The target was an HPt domain-containing protein from Arthrobacter.

Target sequence: MIPALDAFAFEILAEDLGTDDASDFLTSFEALLTGRIQRIERALQAQDEEAITEALLSLQASAAMAGAAQLQASATHALMQQPMRSTPPGPLVRKLQGQADMFKDALVTFHHIGYSPITHMHMPPRSKLS

Starting minibinder sequence: GLTEKQRYSIAKYANDFLMHFLKSKGITDRKEMEDVLRKLKKFFLKINGETEDNYKLLEIFTELFYEDIDQ

The two are predicted to dock like this:
Amino acid sequence: MIPALDAFAFEILAEDLGTDDASDFLTSFEALLTGRIQRIERALQAQDEEAITEALLSLQASAAMAGAAQLQASATHALMQQPMRSTPPGPLVRKLQGQADMFKDALVTFHHIGYSPITHMHMPPRSKLS
Amino acid sequence: GLTEKQRYSIAKYANDFLMHFLKSKGITDRKEMEDVLRKLKKFFLKINGETEDNYKLLEIFTELFYEDIDQ
Repeated sequence: MIPALDAFAFEILAEDLGTDDASDFLTSFEALLTGRIQRIERALQAQDEEAITEALLSLQASAAMAGAAQLQASATHALMQQPMRSTPPGPLVRKLQGQADMFKDALVTFHHIGYSPITHMHMPPRSKLS
Repeated sequence: GLTEKQRYSIAKYANDFLMHFLKSKGITDRKEMEDVLRKLKKFFLKINGETEDNYKLLEIFTELFYEDIDQ
């Protein structure tokens, strides 16, 4: 099962930025998601293959940095369609919006349970997020 | 590989993201912003790999960063 938020990616980011800044970085990614999904929707509605490619590549790259594994996988899958412009906008947009909601929930849960690199050095393995 | 236009679009997305983050944190000091940029470039390469496309992306990203903070 692909997690909404990859905790390992967060741990790497937090080692350099600190936990608070890493959490705020992911929050900034989440805050921009609505606009980025709307850009994908508009590109698909316009049937503009180049704009679709650019919007999906940009989501894919930023999702990888944020540990948004579901969003990253969905962008990757959409980029593999030939032609991408034949993808129905509604179903893809709803899927991405749902995954954005799951990322937000995972980030809120992750923050509230006090997940940090120091705490994890001495904790048992954590169950995967869903 | 990526085209130059695709690299620019990705870097522009990333720059907009970085500027949003810096604003949300209230980070306005040039040296602090440069430190965040350096850390994020290092992290980007860790997650996405040290490929020619990724180094070219980071060049464009760095150029866009300085265009924004030098204005």

All structures and binding effects described here were computed, and none was measured.

H20T+K25R was predicted to weaken binding greatly relative to the starting design, which remained the reference. Binder His20 had hydrogen-bonded to target Ser28 and rested against Ser28 and Leu32, whereas threonine reached only Leu32. Binder Arg25 preserved the lysine's salt bridges to target Asp21 and Asp24. The shorter side chain at position 20 was thus the likelier cause, although neither mutation was tested alone.

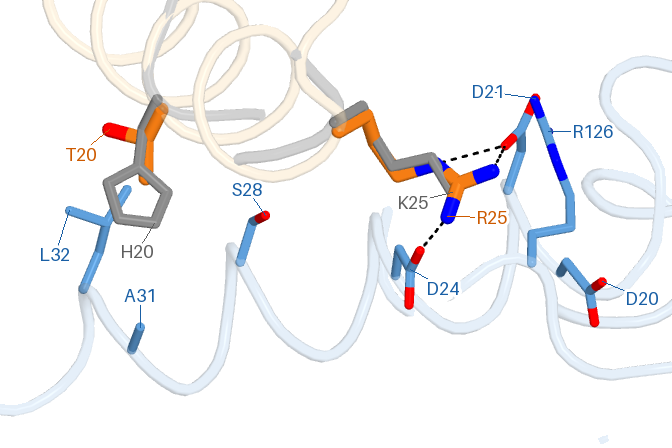
H20T+K25R near target Asp21, Asp24, Ser28 and Leu32, with old side chains in gray, new ones in orange and target residues in blue. Dashes in these pictures mark polar contacts in a single prediction; the text counts only contacts that most of the models share.

Given Y13W, the binder was expected to bind worse than the reference. Binder Tyr13 had lain against target Arg36, Arg39 and Ser58, with a hydrogen bond to Arg39 and a backbone hydrogen bond to Arg36. Tryptophan contacted Arg36 and Ser62 and formed neither bond, suggesting that the larger ring could not sit in the same place.

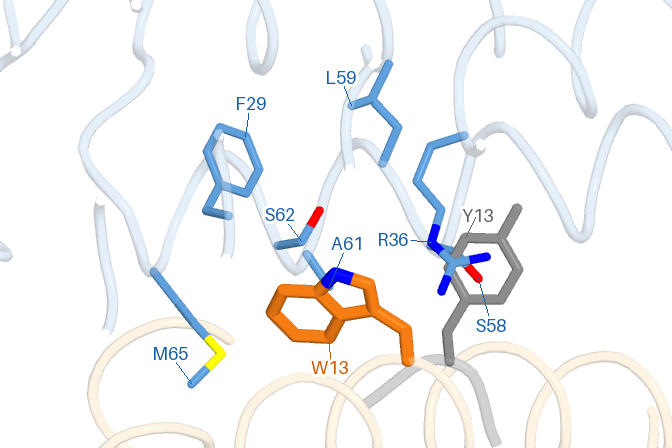
Y13W with target Arg36, Ser58 and Ser62.

For Y13E+K39N, the prediction was a probable impairment. Binder Glu13 formed salt bridges with target Arg36 and Arg39 but lacked the tyrosine's packing against them. Binder Asn39 kept a hydrogen bond to the backbone of target Asp16 while losing contact with Leu17. Complementary charge apparently did not make up for the combined losses.

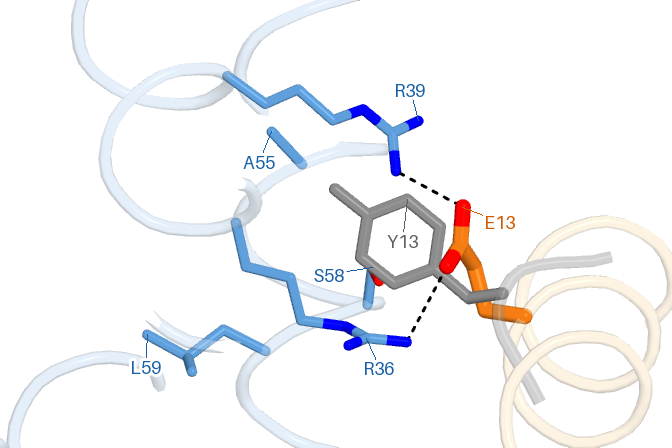
Y13E with target Arg36, Arg39 and Ser58.

S9Q sharply weakened predicted binding. Binder Ser9 had hydrogen-bonded to target Arg39 and contacted Glu54, whereas glutamine only grazed Glu54. Binder Leu2 and Lys5 also lost packing, while residues farther along helix 1 gained contacts with target Ala61 and Met65. The longer side chain may have shifted the helix at a site better suited to a small polar residue.

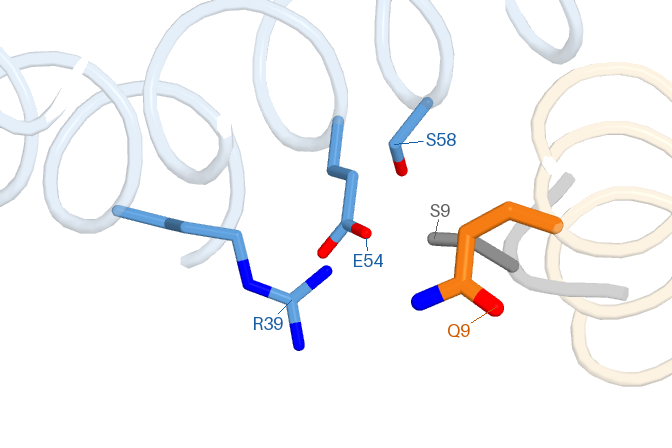
S9Q with target Arg39, Glu54 and Ser58.

With Y13F+D16K, the binder was expected to bind far worse. Lacking the hydroxyl, binder Phe13 lay against target Arg36, Ser58 and Ser62 without either of the tyrosine's hydrogen bonds, and binder Ser9 also lost its bond to target Arg39. Binder position 16 made no consistent target contact as aspartate or lysine, which pointed toward Y13F without isolating it.

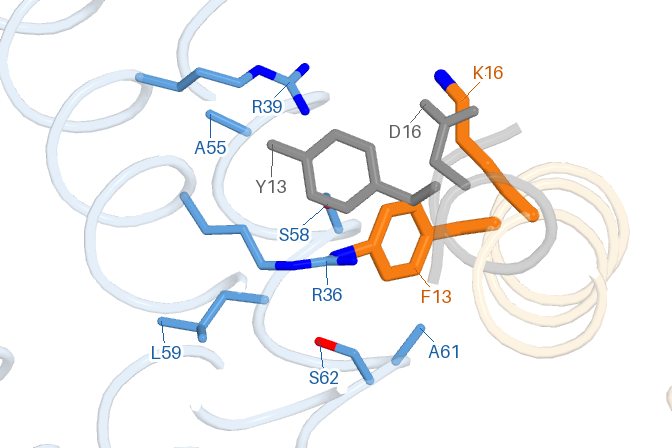
Y13F+D16K with target Arg36, Arg39, Ser58 and Ser62.

The computed result for K25G+L40F was a probable large impairment. Glycine removed the binder side chain that had paired with target Asp21 and Asp24, and phenylalanine added bulk where binder Leu40 had met target Phe25. Either could have been costly, but the variant could not be placed reliably on the target, so its contacts offered no explanation.

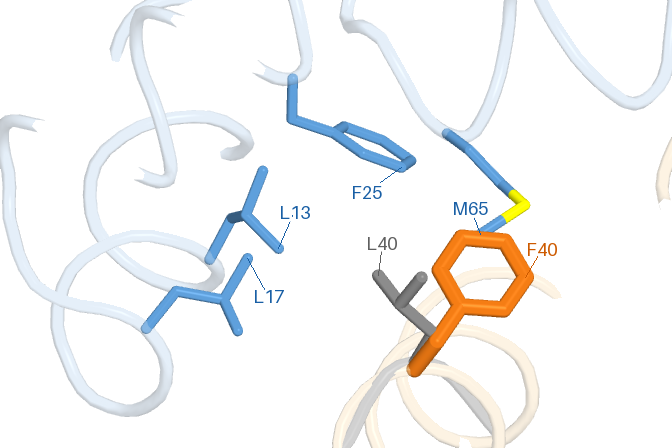
L40F, with the variant superimposed on the reference pose, near target Leu13, Leu17, Phe25 and Met65.

Y13F alone was predicted to weaken binding greatly, showing that D16K was not needed for such a loss. Binder Phe13 again lacked the hydrogen bonds to target Arg36 and Arg39. Elsewhere, binder His20 lost its bond to target Ser28, and binder Lys46 its salt bridge to target Asp16. A phenyl ring in this polar setting appeared to need the hydroxyl.

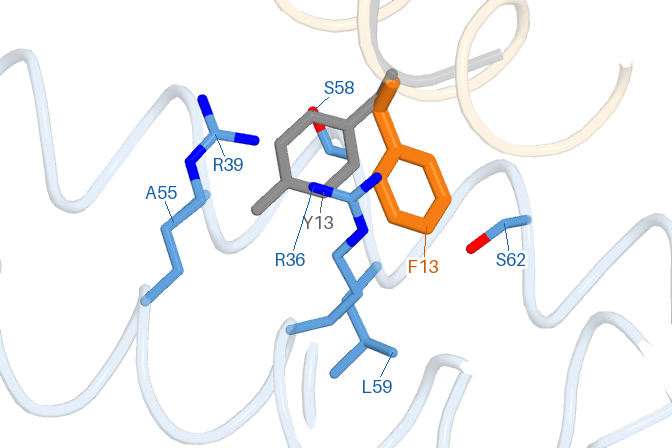
Y13F with target Arg36, Arg39, Ser58 and Ser62.

Given I10K, the binder was expected to bind better, and this variant became the reference. Binder Ile10 had contacted only target Leu57. Lysine kept that contact, extended to Gln60 and Ala61 and hydrogen-bonded to Gln60, plausibly because its long aliphatic stem ends in a polar group. Binder Ser9 and Tyr13 also gained hydrogen bonds to target Glu54, although Ser9 released target Arg39.

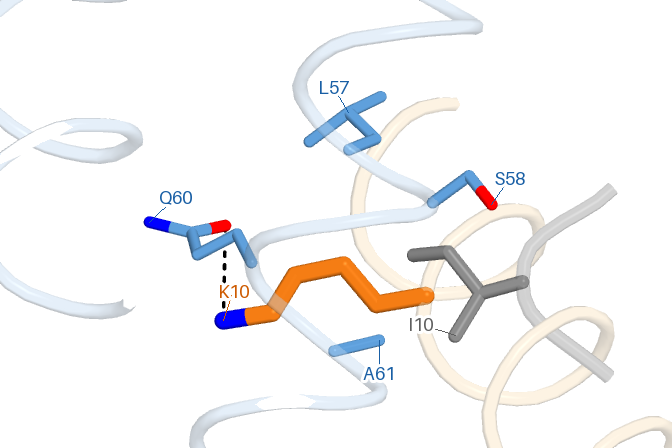
I10K with target Leu57, Gln60 and Ala61.

For F17D+F61W, the prediction was a probable improvement, and both mutations joined I10K in the reference. Binder Phe17 had covered target Phe25, Ser28, Phe29, Leu32, Ser62 and Met65. Aspartate retained contact with both target phenylalanines, formed a salt bridge with Arg36 and hydrogen-bonded to Ser62. In helix 3, binder Trp61 only brushed target Met65, against which the original phenylalanine had packed. Binder Ser9 now bonded to target Arg39 and Ser58, while binder Lys10 lost its bond to target Gln60. The gain could not be assigned to either mutation.

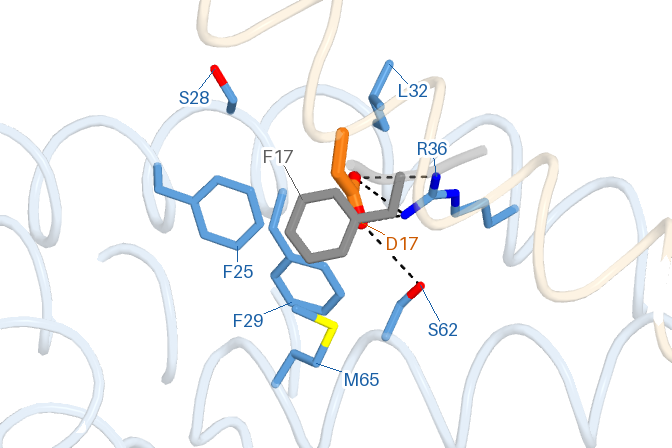
F17D with target Phe25, Phe29, Arg36 and Ser62.

D17G left predicted binding essentially unchanged and was not adopted. Binder Gly17 made only marginal contact with target Phe25, Ser28, Leu32 and Arg36. Because the aspartate's salt bridge and hydrogen bond disappeared at no evident cost, they probably contributed little net benefit.

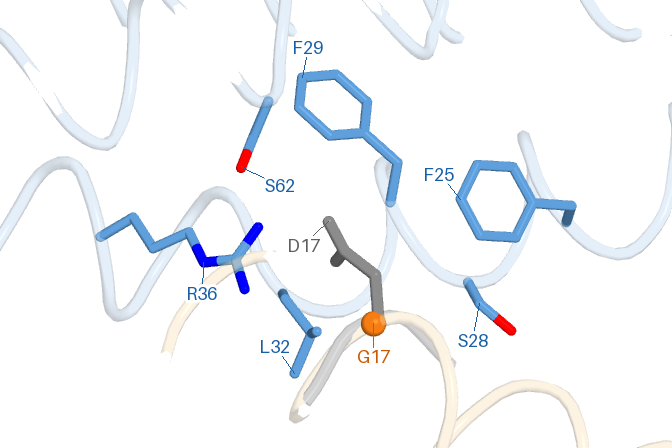
D17G with target Phe25, Ser28, Leu32 and Arg36.

With F21E, the binder was expected to bind far worse. Binder Phe21 had rested against target Asp21, Asp24 and Phe25, with a backbone hydrogen bond to Ser28. No dependable arrangement of the complex emerged for the variant. Loss of aromatic packing and repulsion from the two target aspartates were therefore only plausible explanations.

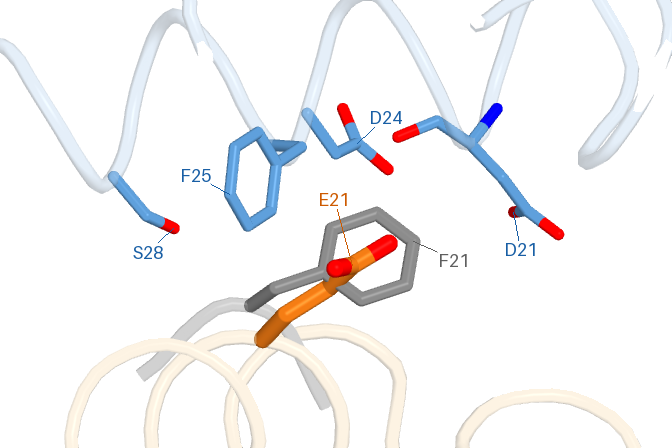
F21E with target Asp21, Asp24, Phe25 and Ser28.

K46R was computed to be probably neutral, and the reference kept its lysine. In that design, binder Lys46 in helix 2 only skimmed target Ile12 and Asp16. Arginine preserved the charge and settled against Ile12, but the added contact seemed to matter little.

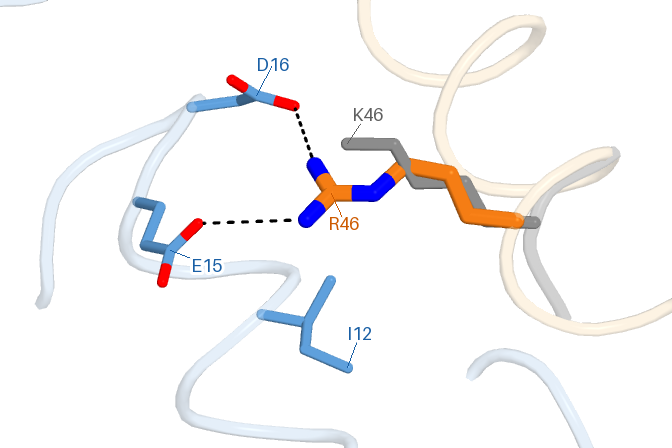
K46R with target Ile12, Glu15 and Asp16.

L2V+Y13R was predicted to weaken binding severely. Binder Arg13 placed a positive charge close to target Arg39 and lost the tyrosine's hydrogen bonds, while binder Ser9 lost its bonds to target Arg39 and Ser58. In the binder's N-terminal loop, valine gave up only a faint contact with target Leu57. Repulsion at position 13 was the more plausible cause, though it was not isolated.

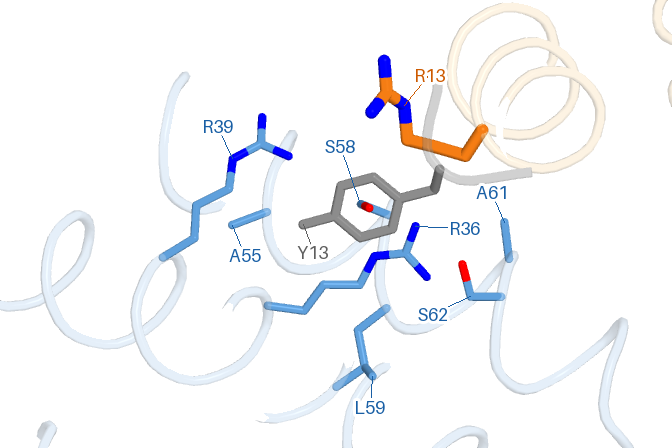
Y13R with target Arg36, Arg39, Ser58 and Ala61.

Given Y13M, the binder was expected to bind about as well as the reference, which retained tyrosine. Binder Met13 contacted target Arg36, Ser58 and Ser62 without hydrogen bonding, so the tyrosine's bonds were dispensable in this background. Phenylalanine had touched the same residues in the starting design and fared far worse. The contacts did not explain this difference, which may have reflected methionine's flexibility or the intervening mutations.

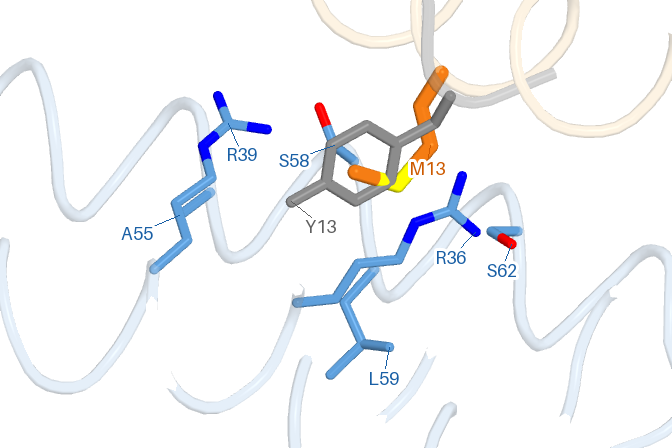
Y13M with target Arg36, Ser58 and Ser62.

For K10L+Y13F, the prediction was a probable large impairment. Binder Leu10 stayed against target Leu57 but lost the lysine's packing and backbone hydrogen bond with Ser58. Binder Phe13 contacted target Arg39 and Ser58 without hydrogen bonding, and binder Ser9 lost its bonds to both. This agreed with the earlier Y13F variants, leaving the leucine's share unresolved.

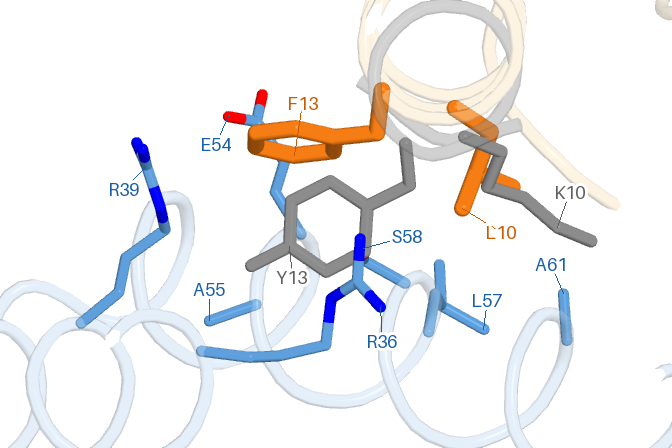
K10L+Y13F with target Arg36, Arg39, Leu57 and Ser58.

K10I+L18V strengthened predicted binding, and the variant became the reference. The restored binder Ile10 matched the lysine's contacts with target Leu57 and Ser58, including the backbone hydrogen bond. Binder Val18, like the leucine before it, only grazed target Phe25. These contacts did not account for the gain, and the mutations were not separated. Lysine had already lost its bond to target Gln60, however, so its earlier advantage may have lapsed.

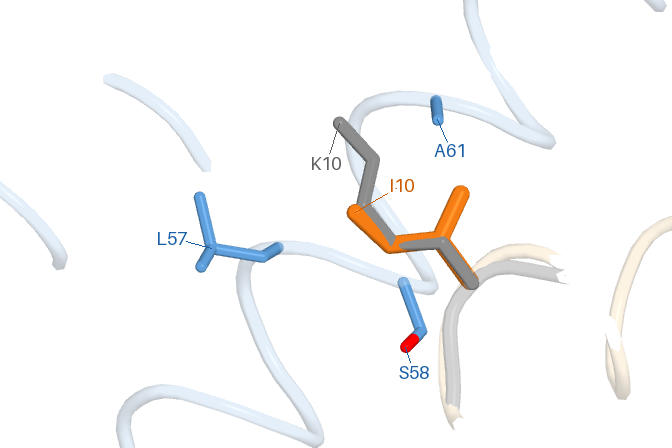
K10I with target Leu57, Ser58 and Ala61.

With K5F+D17A, the binder was expected to bind far worse, and neither mutation was kept. Binder Phe5 retained contact with target Glu54 but lost the lysine's salt bridge to Glu50. Binder Ala17 still touched target Phe25, but no longer Phe29 or Arg36. Backbone hydrogen bonds at binder positions 9, 10 and 13 also disappeared. The earlier tolerance of glycine at position 17 suggested, without proving, that K5F was the more damaging mutation.

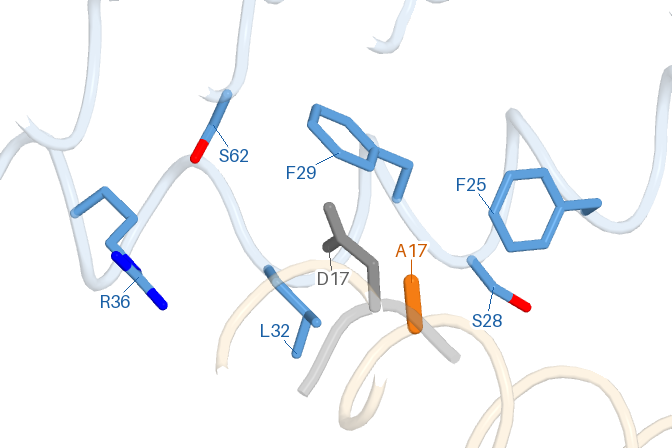
D17A with target Phe25, Phe29 and Arg36.

The best design overall was the reference established by K10I+L18V. It differed from the starting design by F17D+L18V+F61W and was predicted to bind far better, with a confidently modelled interface.

Final binder sequence: GLTEKQRYSIAKYANDDVMHFLKSKGITDRKEMEDVLRKLKKFFLKINGETEDNYKLLEIWTELFYEDIDQ

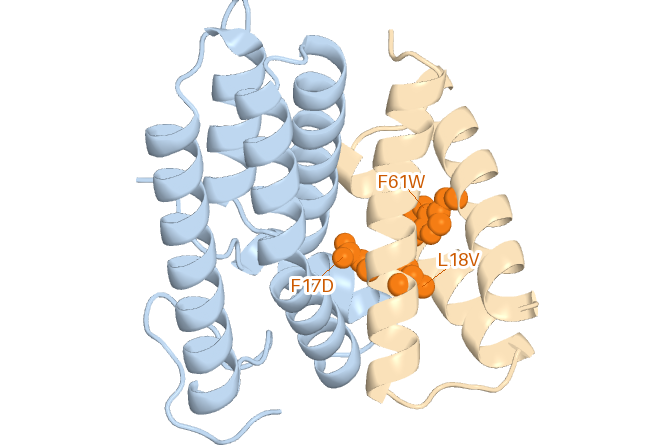
The final complex, with the target in pale blue, the binder in pale orange and side chains that differ from the start as orange spheres.

Taken together, the predictions favored a binder whose helix 1 fitted closely against target Arg36, Arg39, Leu57 and Ser58. This meant a small hydrogen-bonding serine at binder position 9, isoleucine or lysine at 10 depending on background, and tyrosine at 13, where methionine was also tolerated. Binder position 17 accepted aspartate or glycine and did not require an aromatic ring, whereas position 21 favored phenylalanine over glutamate. Paired mutations gave less direct support for binder Lys5 opposite target Glu50, binder His20 at target Ser28, and a positive charge at binder position 25 facing target Asp21 and Asp24.

In helix 2, binder Leu40, Phe43, Phe44 and Ile47 covered the hydrophobic surface formed by target Ile12, Leu13, Phe25, Ala64 and Met65, and binder Lys42 and Lys46 paired with target Asp16, although most of these positions were never varied. The predictions disfavored glutamine at binder position 9, phenylalanine or tryptophan at 13, and glutamate at 21. With less certainty, they also weighed against a charged residue at 13 and against removing the lysines that met the target's acidic residues at either end of helix 1.